User: What is the starting design, and how does it sit on its target?

Advisor: It is a nanobody against a DUF4314 domain-containing protein from Bacillaceae.

Target: MTLTEAEQPTSHTVVNKKIIENIQRLYKKGLQVELLNINDKSINIPVGTKAEVVGTDDQGRIFVKLPTNRIISLHFGQDQFKLGG

Starting nanobody: QVQLVESGGGLVQPGGSLRLSCVDSRSISGFYMMNWYRQAPGKERELVAALITRTLTDYADSVKGRFTISRDNAKNTVYLQMRDLKPEDTAVYYCNLESGRGYDDNPWGQGTQVTVSS

Modelled complex:
Amino acid sequence: MTLTEAEQPTSHTVVNKKIIENIQRLYKKGLQVELLNINDKSINIPVGTKAEVVGTDDQGRIFVKLPTNRIISLHFGQDQFKLGG
Amino acid sequence: QVQLVESGGGLVQPGGSLRLSCVDSRSISGFYMMNWYRQAPGKERELVAALITRTLTDYADSVKGRFTISRDNAKNTVYLQMRDLKPEDTAVYYCNLESGRGYDDNPWGQGTQVTVSS
Repeated sequence: MTLTEAEQPTSHTVVNKKIIENIQRLYKKGLQVELLNINDKSINIPVGTKAEVVGTDDQGRIFVKLPTNRIISLHFGQDQFKLGG
Repeated sequence: QVQLVESGGGLVQPGGSLRLSCVDSRSISGFYMMNWYRQAPGKERELVAALITRTLTDYADSVKGRFTISRDNAKNTVYLQMRDLKPEDTAVYYCNLESGRGYDDNPWGQGTQVTVSS
């Protein structure tokens, strides 16, 4: 297996990857977040709801478990939330 | 609409094992989770295991260490491997395909019955 096609430098890819890596580093499993504004009309969650981080992915999504034990994704830059603790 | 078919349930003694299967016969583009739920008589349906990404899973505390969720992408099949089964695991088990944004219009299937008794 070779990585020759994937080795070319792309500045916009590095920026996106670095943003995602920061999200992954900050939002570790077990941390609480406070949900402020979920920008999705299909999600009806009261402001201030606390949720627990279950993980992140390589697209910058943050997965959290609500008090109802339901799992939702938070989208950085679209939703408003903060680490609480 | 997505149509999911659960199978693999049955009658098993305490301490036994079962593997449930959930087959998705249609291609779905975009992000989704495949989650297992169960519902015992007179109780609300509860999340048992979530396959959130290829590497990220979550389990209810009552099944952690006993159940394992996994996926075979070639078969479009998600499995729930259940080990060390207990009478309290008796329920109808359902799988569901979820966007993670709260709105899902997929109907629940009939599920697969798991009965744990001596």

Numbering is sequential along each chain, with no antibody scheme. All structures and outcomes here come from a prediction model, so real binding may differ.

The binder's Phe31, Met33, Leu47, Ile52, Thr53 and Leu56 cover a strand surface centred on target Phe63 and Ile71, and its Asp58 pairs with target Lys65. In CDR3, Gly100 hydrogen-bonds to target Ser73, while Arg101 forms salt bridges with target Asp40 and Asp79. Each step is compared with the reference, the best design so far.

User: What do G100N and Y103D do?

Advisor: Predicted affinity decreases sharply. In the reference, Gly100 bonds to target Ser73 and Tyr103 rests on target Ser42. The variant has no reliable placement, so its contacts cannot explain the drop.

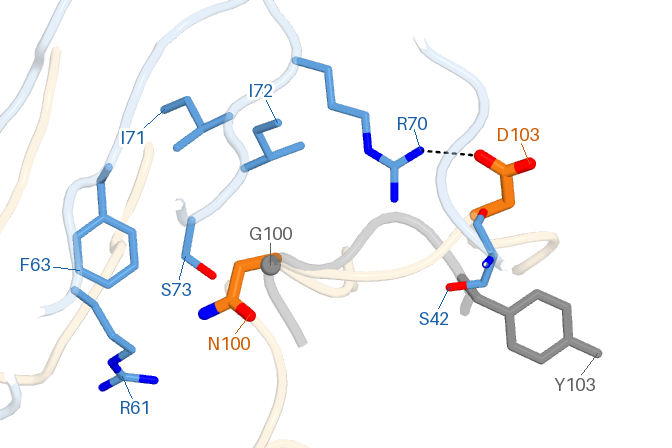
G100N and Y103D near target Ser42 and Ser73, with old side chains gray, new ones orange and target residues blue. Here and below, any dashes link polar atoms that lie close in one sampled model; some don't hold up in repeat predictions, and the text doesn't count them.

User: And F31Y with T53V?

Advisor: This pair is predicted to bind much more weakly. Both original residues touch target Phe63, and Phe31 also meets target Arg61. Adding a hydroxyl at one position and removing one at the other may disturb that fit, but the model cannot settle on a complex.

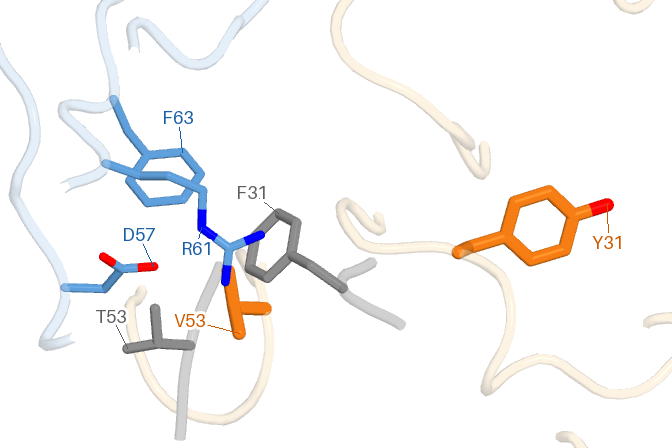
F31Y and T53V beside target Asp57, Arg61 and Phe63.

User: What about G102S with Y103D?

Advisor: Predicted affinity increases, and this becomes the reference. Gly102 only grazed the target, whereas Ser102 makes a backbone hydrogen bond to target Arg70. Asp103 forms a salt bridge with that arginine, bonds to the backbone of target Ser42 and Asn44, and contacts target Ile43, which binder Arg101 lets go. A small acid seems to suit this site, though the changes share the credit.

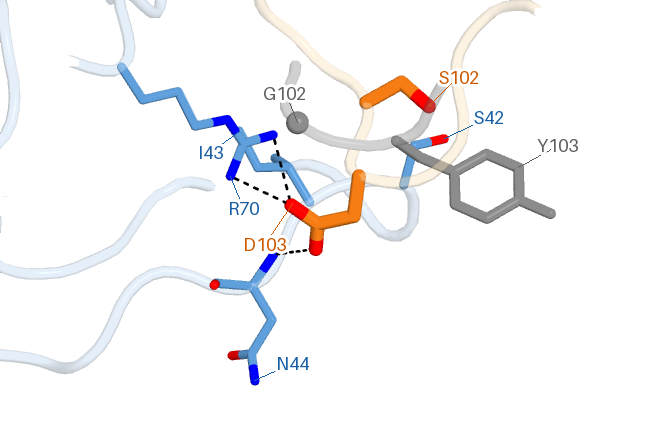
G102S and Y103D with target Ser42, Ile43, Asn44 and Arg70.

User: How do F31L and G100Y fare?

Advisor: They come out far behind in the prediction. They remove the ring lying against target Glu5, Arg61 and Phe63, and add bulk where Gly100 bonds to target Ser73. Crowding is possible, but there is no dependable structure to check.

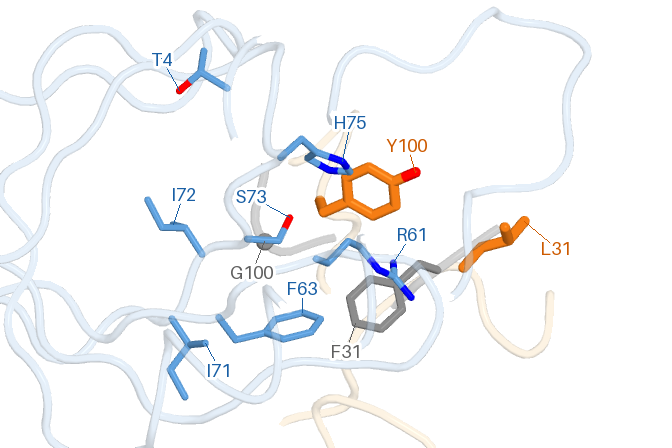
F31L and G100Y near target Arg61, Phe63 and Ser73.

User: What happens with M33I and E98D?

Advisor: The design is predicted to bind more tightly, so both changes stay. In CDR1, Ile33 keeps methionine's contact with target Ile71. In CDR3, Glu98 had no lasting partner, but Asp98 forms a salt bridge with target Arg70, perhaps because the shorter chain positions its charge better. Framework Leu47 also gains contact with target Asn69.

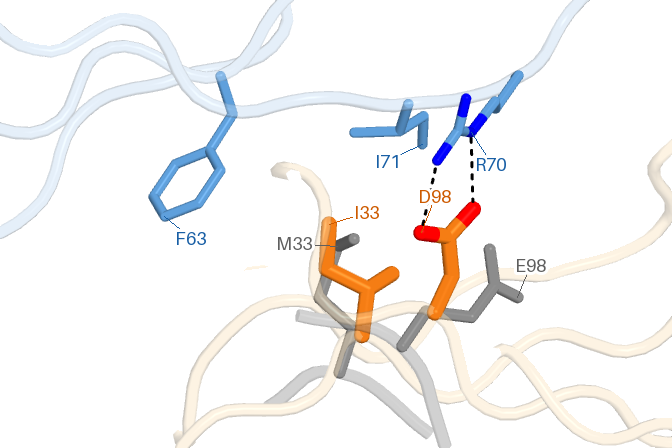
M33I and E98D with target Phe63, Arg70 and Ile71.

User: And L56Y with R101K?

Advisor: Predicted affinity falls steeply, and the binding geometry is uncertain. Leu56 sat against target Gly55 and Phe63, while Arg101 linked target Asp40, Asp79 and the Ser73 backbone. Lysine keeps the charge but lacks arginine's broad hydrogen-bonding head, which may matter, as may tyrosine's bulk.

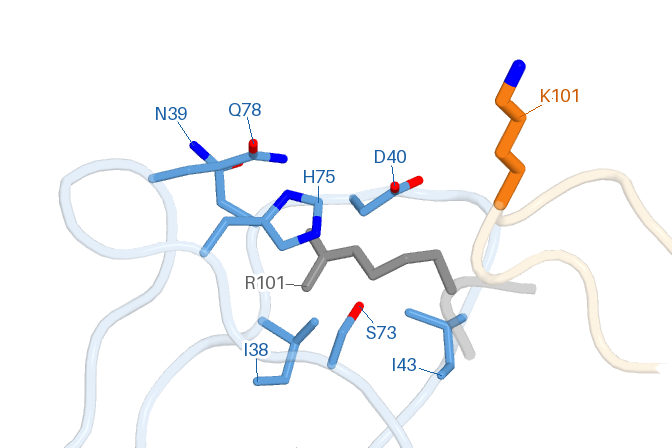
R101K, laid onto the earlier design's pose, near target Asp40, Ser73 and His75.

User: What of D58G with R101Q?

Advisor: The prediction puts them far behind, with no trustworthy arrangement. Neither new residue is charged, so the salt bridges from Asp58 to target Lys65 and from Arg101 to the target's aspartates cannot form, a plausible cause.

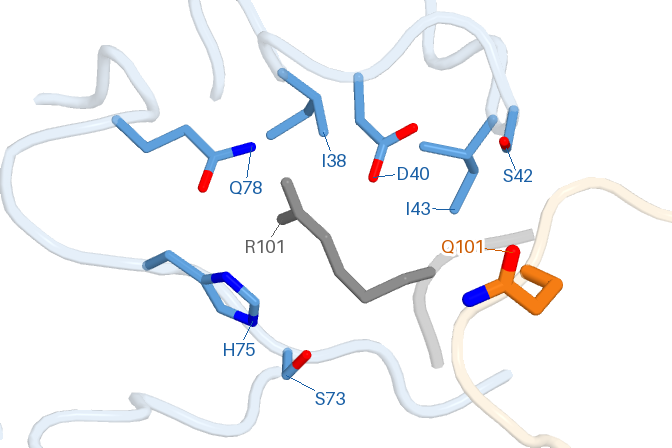
R101Q, laid onto the earlier design's pose, near target Asp40, Ser73 and His75.

User: How about L56I and D103K?

Advisor: Binding is predicted to be much weaker. Ile56 retains leucine's contacts and adds target Thr56. Lys103, however, merely touches target Ser42, losing aspartate's backbone bonds and its bridge to target Arg70. The charge reversal is the likelier culprit, although binder Phe31 also leaves target Phe63.

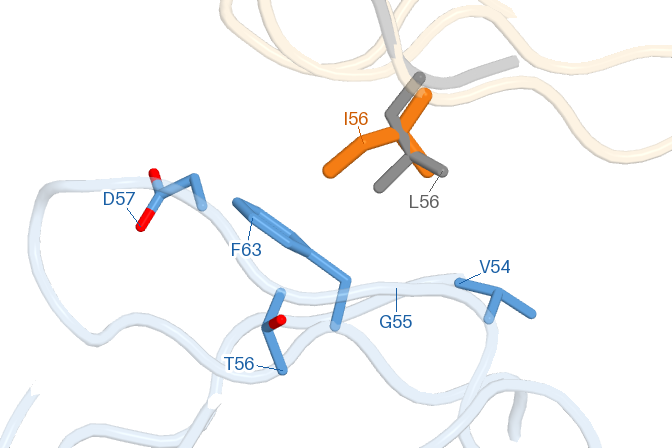
L56I with target Gly55, Thr56 and Phe63.

User: What follows from I52L and S102P?

Advisor: A large decrease in predicted affinity. Ile52 lay across target Phe63 and Ile71, and Ser102 bonded to target Arg70. Leucine branches differently and proline constrains the backbone, but the model places this variant too uncertainly to tell which matters.

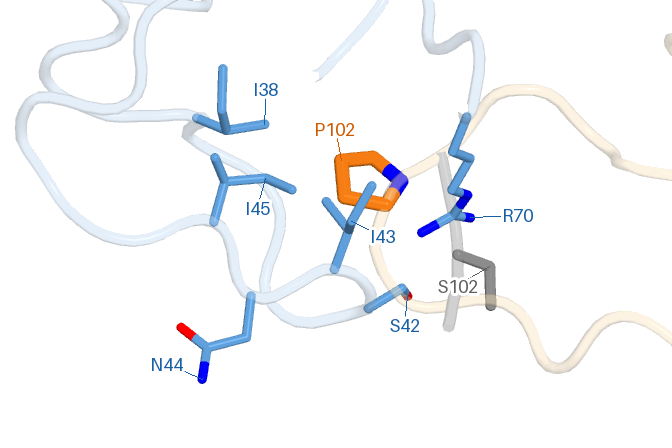
S102P, laid onto the earlier design's pose, near target Ser42 and Arg70.

User: And A50E, L56M and D58L together?

Advisor: They are predicted to bind far more weakly, without a convincing docked structure. Glu50 puts a charge where alanine brushed the nonpolar target Ile71, Met56 alters the side chain against target Phe63, and Leu58 cannot ion-pair with target Lys65. Any of these could contribute.

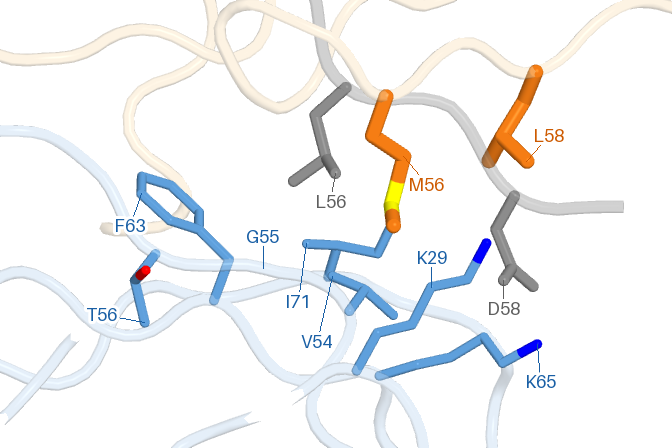
L56M and D58L near target Gly55, Phe63 and Lys65.

User: What do I52F and R101Y give?

Advisor: Predicted affinity drops greatly, and the new contacts cannot be read reliably. Phenylalanine may be too large where Ile52 met target Phe63 and Ile71, and tyrosine offers the target's aspartates no positive charge.

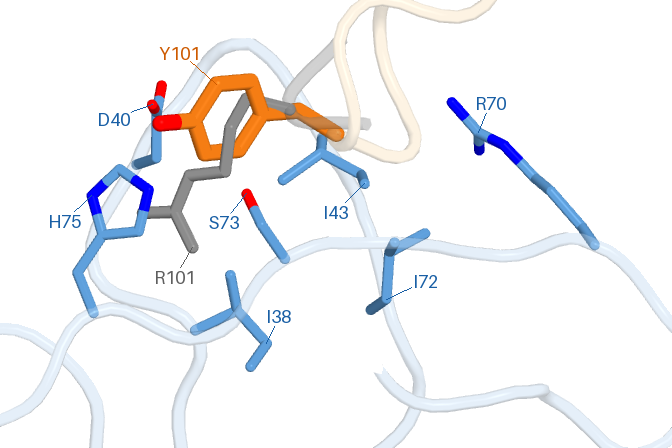
R101Y, laid onto the earlier design's pose, near target Asp40, Ser73 and His75.

User: What about F31E, G100A and D103N?

Advisor: This variant comes out behind in the prediction. Glu31 loses the ring's contacts with target Arg61 and Phe63. Ala100 keeps the bond to target Ser73 and adds contact with target Ile72. Asn103 still hydrogen-bonds to target Ser42 and Arg70, but has no salt bridge. The losses at 31 and 103 probably outweigh the gains.

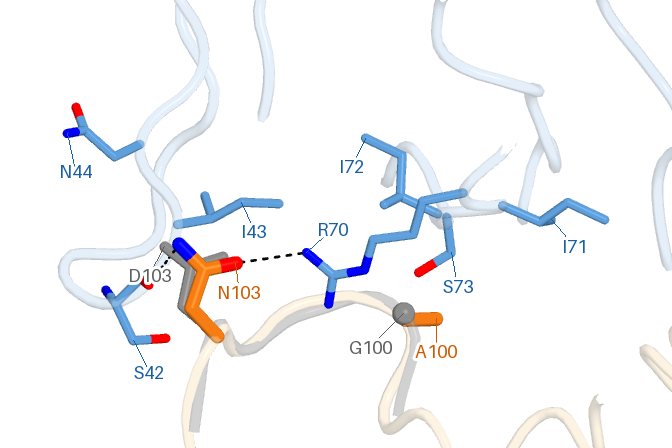
G100A and D103N with target Ser42, Arg70, Ile72 and Ser73.

User: And D58E, R101S and D103R?

Advisor: Much weaker binding is predicted. Glu58 keeps the bridge to target Lys65 and also reaches target Lys29, Val54 and Ile71. But Ser101 and Arg103 give up their predecessors' salt bridges and hardly meet the target, and binder Gly100 and Ser102 lose their bonds to target Ser73 and Arg70. The gains in CDR2 apparently cannot offset a loosened CDR3.

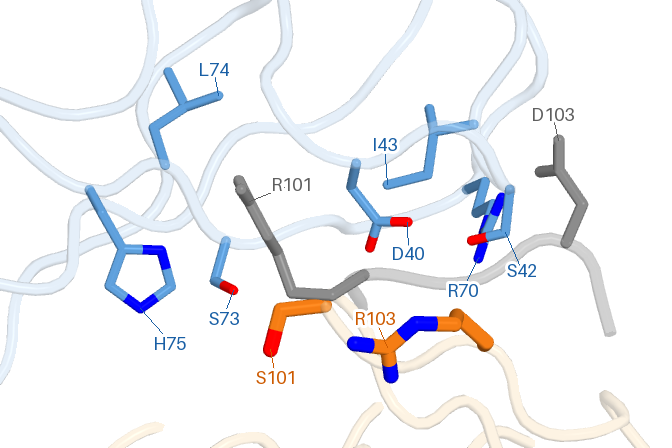
R101S and D103R near target Asp40, Ser42 and Arg70.

User: How do T53L and S102R do?

Advisor: Predicted affinity decreases. Leu53 keeps target Phe63 and adds target Asp57, while Arg102 keeps the backbone bond to target Arg70 and adds target Ser42. Yet binder Phe31 loses target Arg61 and Phe63, so the larger side chains may cost contact elsewhere.

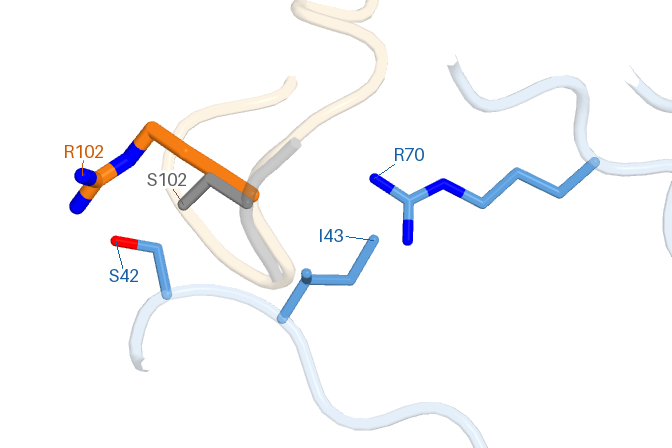
S102R with target Ser42, Ile43 and Arg70.

User: What about Y32T, D58Y and G100N?

Advisor: They come out ahead in the prediction and form the new reference. Position 32 has no stable target contact before or after. Tyr58 trades a salt bridge for packing against target Val54, Lys65 and Ile71, whose hydrocarbon surfaces suit a ring. Asn100 replaces glycine's backbone pairing with side-chain bonds to target Ser73.

Elsewhere, binder Ile33 gains target Phe63, Tyr37 takes over target Asn69 from Leu47, and Phe31 loses target Arg61. No change is isolated, but G100N also appeared in the first step, so its effect seems to depend on its company.

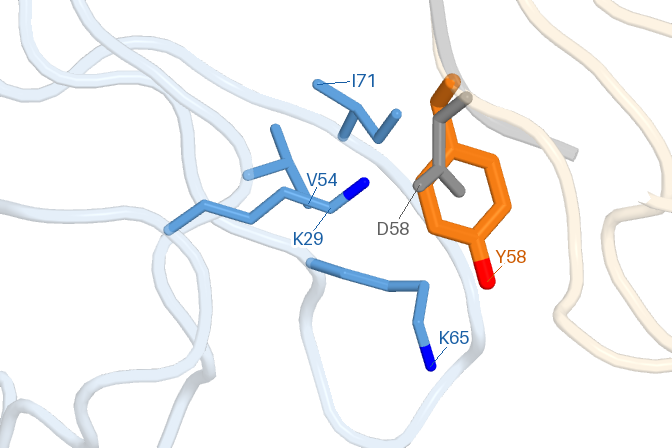
D58Y with target Lys29, Val54, Lys65 and Ile71.

User: And L56E, Y58S and D98Y?

Advisor: Predicted binding is far weaker, with no clear placement. Glu56 brings charge beside target Phe63, Ser58 lacks the ring that covered target Val54 and Ile71, and Tyr98 cannot form the salt bridge to target Arg70. Each is a plausible cost.

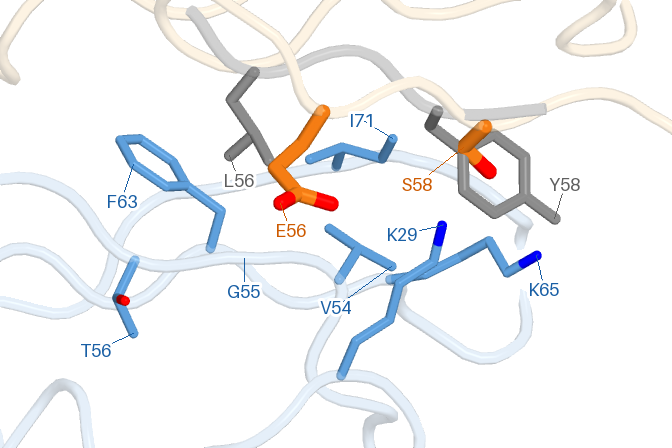
L56E and Y58S near target Val54, Phe63, Lys65 and Ile71.

User: Which design is best overall?

Advisor: The one carrying Y32T, M33I, D58Y, E98D, G100N, G102S and Y103D. It is predicted to bind much more tightly than the start, with a confidently modelled interface.

Final nanobody: QVQLVESGGGLVQPGGSLRLSCVDSRSISGFTIMNWYRQAPGKERELVAALITRTLTYYADSVKGRFTISRDNAKNTVYLQMRDLKPEDTAVYYCNLDSNRSDDDNPWGQGTQVTVSS

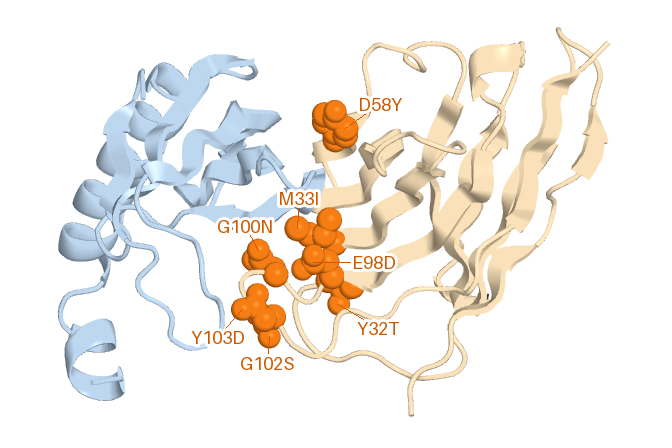
The final complex, with the target pale blue, the binder pale orange and side chains that differ from the start as orange spheres.

User: So what does this target want from a binder?

Advisor: The predictions favor nonpolar cover over target Phe63 and Ile71, supplied by binder Phe31, Ile33, Leu47, Ile52 and Leu56, with Thr53 alongside and an aromatic Tyr58 reaching target Val54 and Lys65.

In CDR3 they favor matched charges: aspartates at 98 and 103 for target Arg70, and arginine at 101 for target Asp40 and Asp79. Small polar residues, Asn100 and Ser102, add hydrogen bonds to target Ser73 and Arg70.

They disfavor replacing Arg101, even with lysine, putting a positive charge at 103, and bringing acids into the nonpolar patch at 31, 50 or 56. Even conservative swaps at 31, 52, 53 and 56 appear only in designs predicted to bind more weakly. Since changes always come in groups, each of these preferences is an inference.